Shaping a nanobody against a fungal BTB domain

A tryptophan sat in a helix of the target, a BTB domain-containing protein from Agaricales, forming a hydrophobic patch with an isoleucine, a phenylalanine and two methionines. Loops bearing two glutamates completed the site. All structures and binding outcomes described here were computed rather than measured.

Target sequence: MIIGFKMQPAAAAQYQDGKCKVLLMRRNLDSLTLHCLAWPKMSPVPSTLVYRHPRFFFQDGNVIFMVEGTLFKVHKFFFQRDSPIFNSMFTLPPPNNDGPEGEVEDNPILLEGFKATDFERFLSILYPLNFLNCDLTTADEWTSVLAISSMWDFASLRLLAIDKLSHITAAVDRIVLGKRFDLPHWVTPAYFELCTRGEPLNQDEGEKLGMADVIKIGQIRHQIRYVTNLNRHEDTIVTLVKEMFS

Starting nanobody sequence: QLQLVESGGGLVQAGGSLRLSCTASGFYIGAGWFRQGPGKEREFVASILSESGSTNYADSVKGRFTISRDNAKNTLYLQMNSLKSEDTAVYYCAAAVFVIPSRLGYEEGYHYWGKGTRVTVSS

Numbering runs sequentially along each chain, not by an antibody scheme. In the starting model, binder V97 and F98 lay against target I85 and the tryptophan, W152, while binder S102 and R103 reached target E101. This design served as the first lead.

Round 1 paired V97F with I100R, and under these swaps predicted binding was worse. Binder V97 had touched target I85, M151 and W152, and binder I100 had touched target M89, E101 and I109. The variant could not be placed reliably. Crowding by larger side chains was plausible, but neither swap could be singled out, and both were dropped.

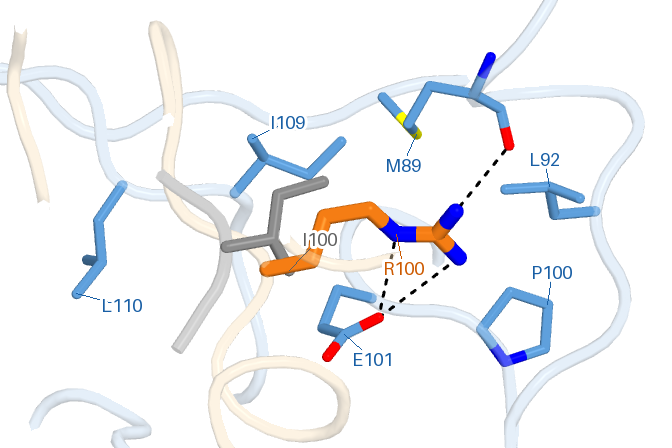
Binder I100R is shown near target M89, E101 and I109, with the old side chain gray, the new one orange and target residues blue. Each close-up shows one of several predicted models, with close polar atoms joined by dashes; the text counts only contacts that most of the models share.

Round 2 tried Y106R, and the computed verdict was improved binding. Tyrosine and arginine both rested on target P95, and binder R103 lost its contact with target M89, so the contacts did not explain the gain. The variant became the current lead.

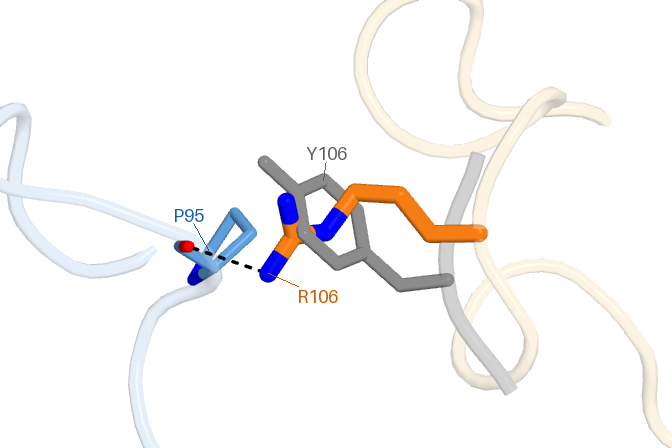
Binder Y106R is shown beside target P95.

With V97Y and S102K in round 3, predicted binding weakened sharply. The swaps replaced the compact valine on the hydrophobic patch and a serine hydrogen-bonded to target E101. No dependable complex emerged, perhaps because one or both sites lacked room, and the pair was discarded.

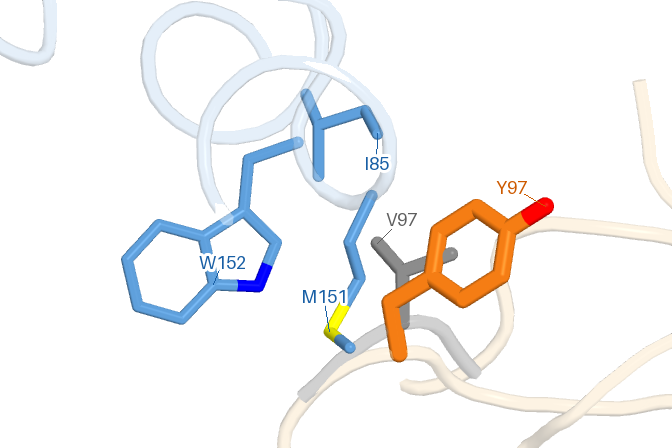
Binder V97Y is shown with target I85, M151 and W152.

Under R106I in round 4, modelled binding was essentially unaffected. Isoleucine lay against target P95 as arginine had, suggesting that this contact did not require a positive charge. The current lead kept R106.

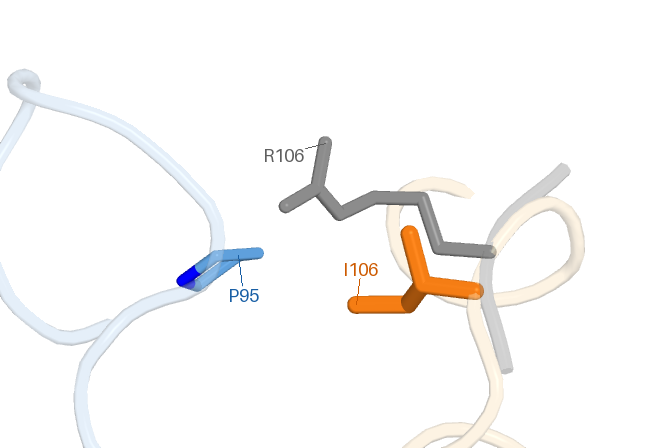
Binder R106I is shown beside target P95.

Round 5 combined L49K and P101K, and the prediction was better binding. Binder position 49 only grazed target E112 before and after. Binder P101 had leaned on target L110, whereas K101 found no stable partner; instead, binder V99 gained packing and a backbone-to-backbone hydrogen bond with L110. Removing proline may have freed the loop, or added positive charge may have suited the nearby glutamates. Both swaps were carried forward, their shares unresolved.

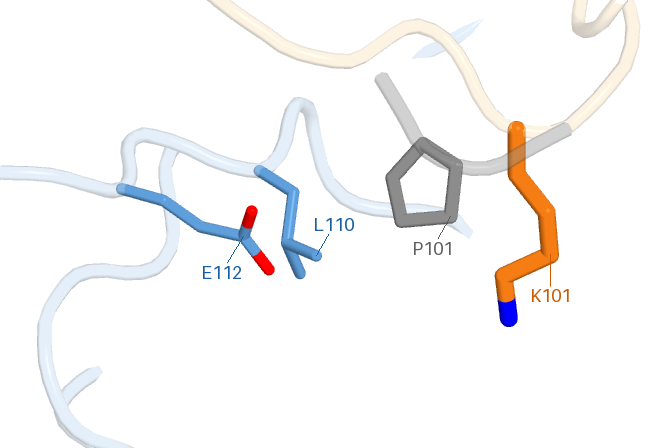
Binder P101K is shown with target L110 and E112.

With R103W and Y112E in round 6, predicted binding weakened. Binder R103 had formed a salt bridge with target E101 and a hydrogen bond to the backbone of target P93; tryptophan simply lay along target L92 to P95. Binder Y112 had touched target I85 and hydrogen-bonded to the backbone of target M151, and glutamate kept neither contact. An acid may have been a poor substitute for a ring beside the hydrophobic patch, although the effects were not separated. Neither swap was kept.

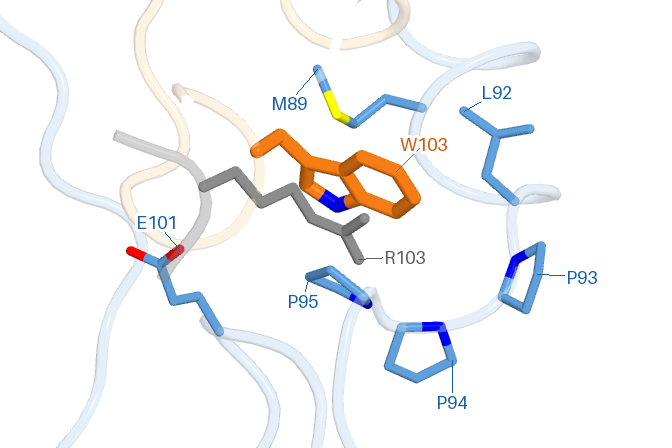
Binder R103W is shown with target L92, P93, P94, P95 and E101.

Under E51Y in round 7, expected binding stayed about the same. The binder's glutamate had scarcely reached target G113, while tyrosine contacted target E112 and G113 and hydrogen-bonded to E112. Losses elsewhere, including the backbone bond from binder V99 to target L110, may have offset this. The current lead stood.

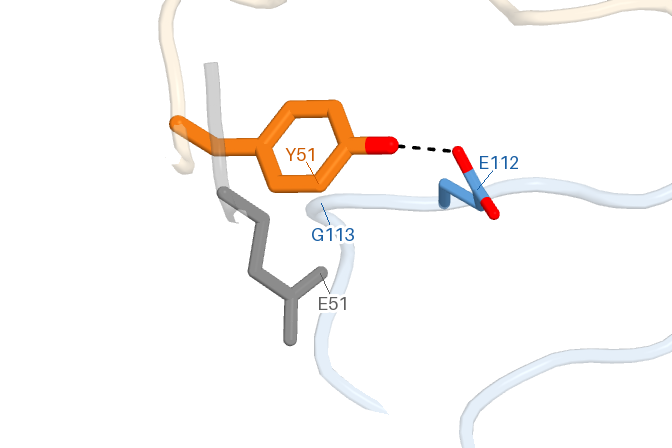
Binder E51Y is shown with target E112 and G113.

Round 8 joined R103I to Y112F, and the computed verdict was poorer binding. Isoleucine gave up the arginine's polar contacts and only brushed target L92. Phenylalanine stayed on target I85 but lacked the hydroxyl to bond with the backbone of target M151. That bond had also vanished in round 6, hinting at a role for binder Y112, though both rounds altered position 103 too. The pair was dropped.

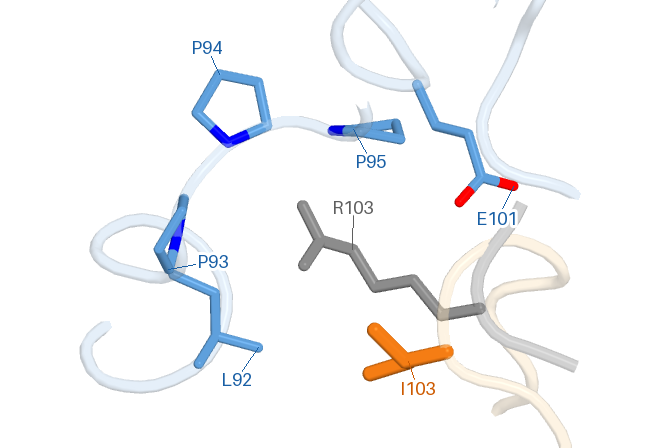
Binder R103I is shown with target L92, P95 and E101.

With I29V and F98P in round 9, predicted binding fell steeply. Binder I29 had touched target E112, and binder F98 had nestled among target I85, F86, M89 and L111. The variant had no trustworthy placement and was set aside. Proline removes the aromatic ring and constrains the backbone, making it the likelier, though unproven, cause.

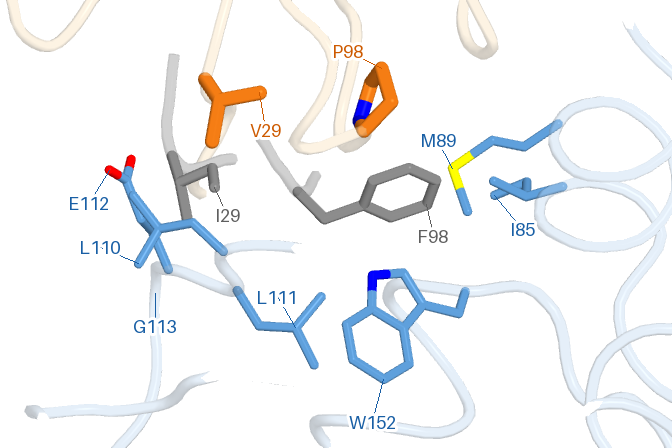
Binder F98P and I29V are shown with target I85, M89, L111, E112 and W152.

Under F98V and E108V in round 10, modelled binding was far worse. Binder E108 had rested against target L92, but the new contacts were unknown because the complex was again uncertain. Valine was probably too small to span the cluster around binder F98, although E108V could have contributed. The current lead was retained.

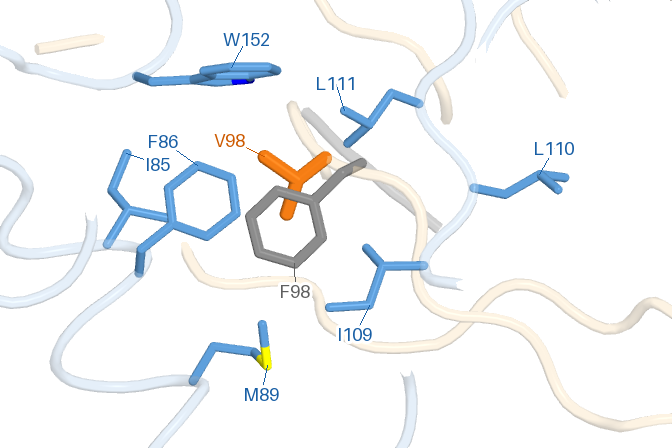
Binder F98V, laid onto the earlier design's pose, is shown with target I85, F86, M89, L111 and W152.

Round 11 tested V97M with S102N, and the prediction was much weaker binding. Binder V97 had fitted against target M151 and W152, with a backbone hydrogen bond to the latter, while binder S102 had touched target P95 and bonded to target E101. No reliable arrangement was found. As in round 3, both side chains had grown, again suggesting limited room, and both swaps were discarded.

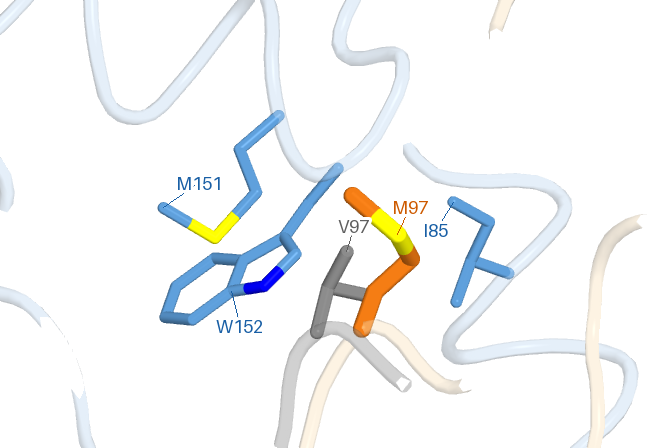
Binder V97M is shown with target I85, M151 and W152.

With V99T in round 12, predicted binding held steady. Threonine, similar in shape to valine, preserved the backbone bond to target L110 and exchanged packing against target L110 and E112 for a hydrogen bond to E112. The trade appeared even, and V99 stayed.

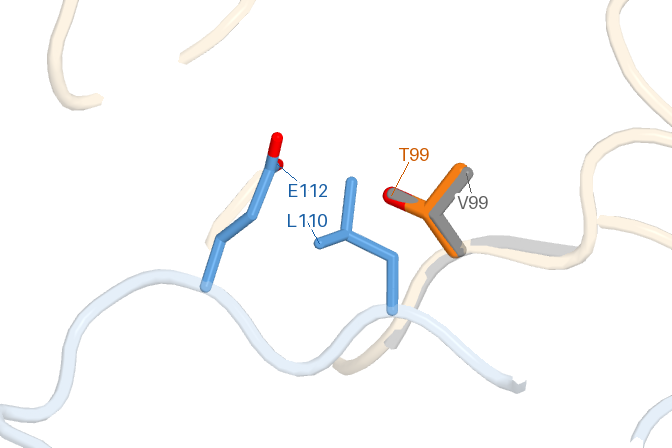
Binder V99T is shown with target L110 and E112.

Under I29K and E51Y in round 13, modelled binding was better. Where isoleucine had touched target E112, lysine lay against target F114 and M151 and hydrogen-bonded to the backbone of target G113. Its long hydrocarbon stem and polar tip can suit such a mixed surface. Binder Y51 repeated its contacts from round 7. Since E51Y alone had made little difference to the same lead, the gain appeared to require K29, alone or together with the tyrosine. Both entered the current lead.

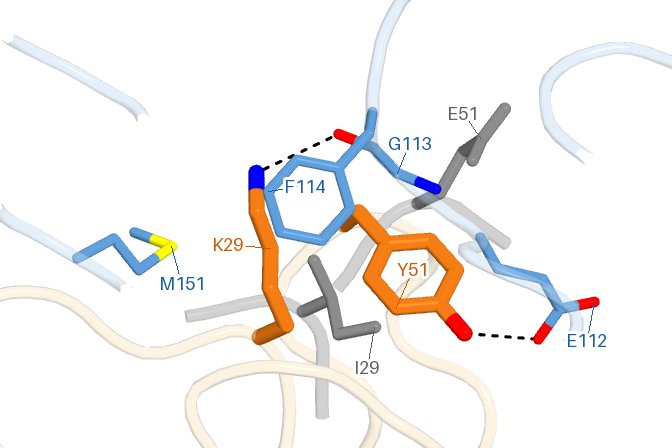
Binder I29K and E51Y are shown with target E112, G113, F114 and M151.

Round 14 tried Y51Q, and the computed verdict was worsened binding. Glutamine lost the tyrosine's packing and hydrogen bond at target E112 and hardly reached target G113. The ring therefore seemed useful, at least alongside binder K29, and Y51 remained.

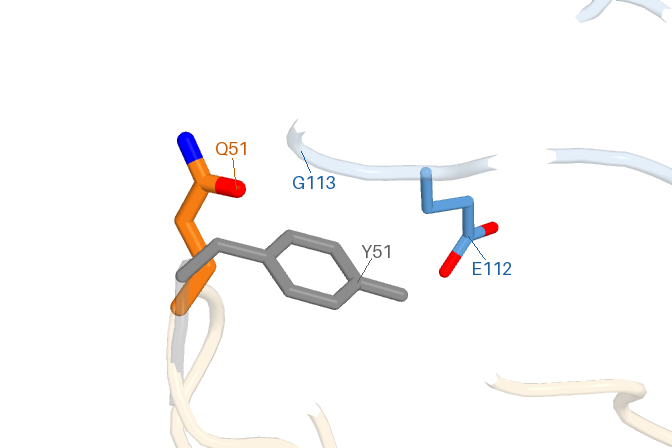
Binder Y51Q is shown with target E112 and G113.

With K29D and V97E in round 15, expected binding weakened greatly. Short, acidic aspartate replaced the lysine lying on target F114 and M151, and glutamate replaced the valine on target I85, M151 and W152. The variant could not be positioned with confidence. Burying an acid against either hydrophobic surface would plausibly be costly, and neither swap was kept.

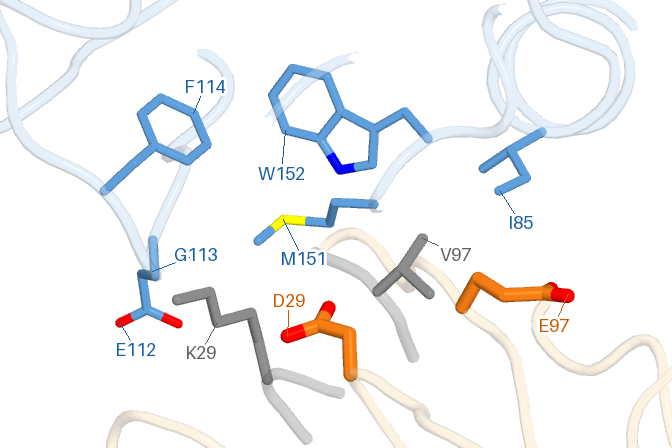
Binder V97E and K29D are shown with target I85, G113, F114, M151 and W152.

Under R103L in round 16, predicted binding was better. Arginine had contacted target L92 and formed a salt bridge with target E101, whereas leucine only skimmed target M89 and L92. However, binder K101 and S102 gained backbone hydrogen bonds to target E101, and binder I100 gained contact with target I109. The loop may have settled more favorably, despite losses elsewhere such as the bond from binder Y51 to target E112. The swap was kept, and it suggested that losing the salt bridge did not by itself explain rounds 6 and 8.

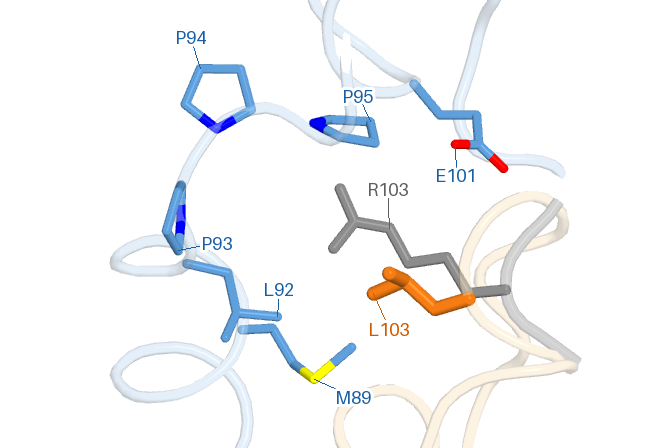
Binder R103L is shown with target M89, L92, P95 and E101.

Round 17 tested V97L, and the prediction was far weaker binding. Leucine retained contact with target M151 but lost target I85 and W152, including the backbone hydrogen bond, and binder Y112 also left I85. One extra carbon and a shifted branch point apparently spoiled a close fit, consistent with every earlier replacement of this valine. V97 stayed.

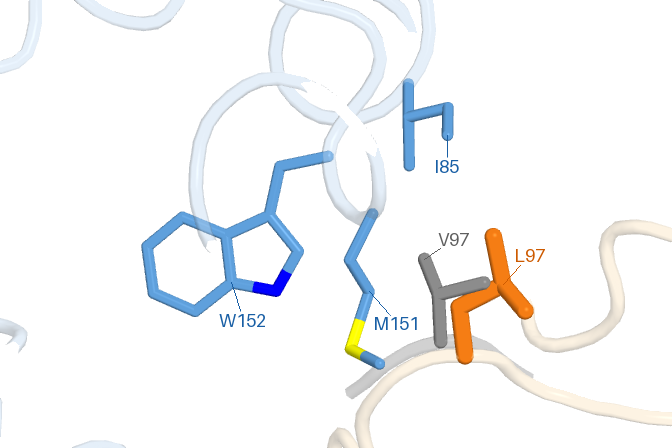
Binder V97L is shown with target I85, M151 and W152.

The best design was the lead from round 16, carrying I29K, L49K, E51Y, P101K, R103L and Y106R. It was predicted to bind far better than the start, with a confidently modelled interface.

Final nanobody sequence: QLQLVESGGGLVQAGGSLRLSCTASGFYKGAGWFRQGPGKEREFVASIKSYSGSTNYADSVKGRFTISRDNAKNTLYLQMNSLKSEDTAVYYCAAAVFVIKSLLGREEGYHYWGKGTRVTVSS

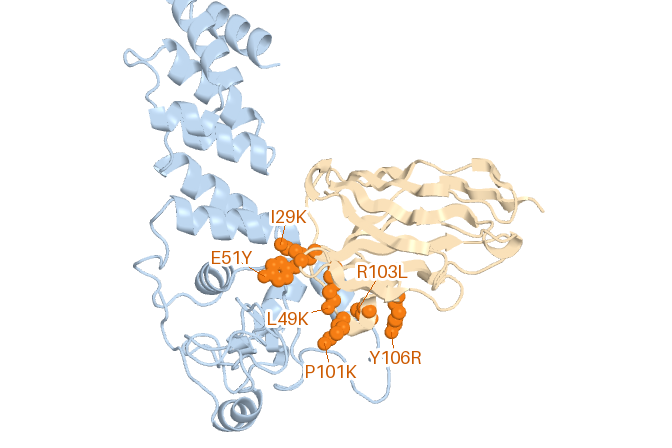
The whole final complex is shown with the target pale blue, the binder pale orange and side chains that differ from the start as orange spheres.

Against this target, the predictions favored a closely fitted hydrophobic center: a compact valine at binder position 97 against target I85, M151 and W152, and a phenylalanine at 98 against target I85, F86, M89 and W152. Beside it they favored lysine at binder 29, reaching target G113, F114 and M151, and tyrosine at binder 51 over target E112 and G113. Lysines at binder 49 and 101 were favored as a pair, the former ending in a salt bridge with target E112. Binder I100 and Y112 supplied further packing, and the small, polar binder S102 bonded to target E101, though these three, like F98, were changed only in double swaps. Leucine was preferred to arginine at binder 103, while 99 accepted valine or threonine and 106 arginine or isoleucine. The predictions argued most directly against enlarging binder V97 and, less directly, against removing the ring at 98 or placing acids beside the hydrophobic patch.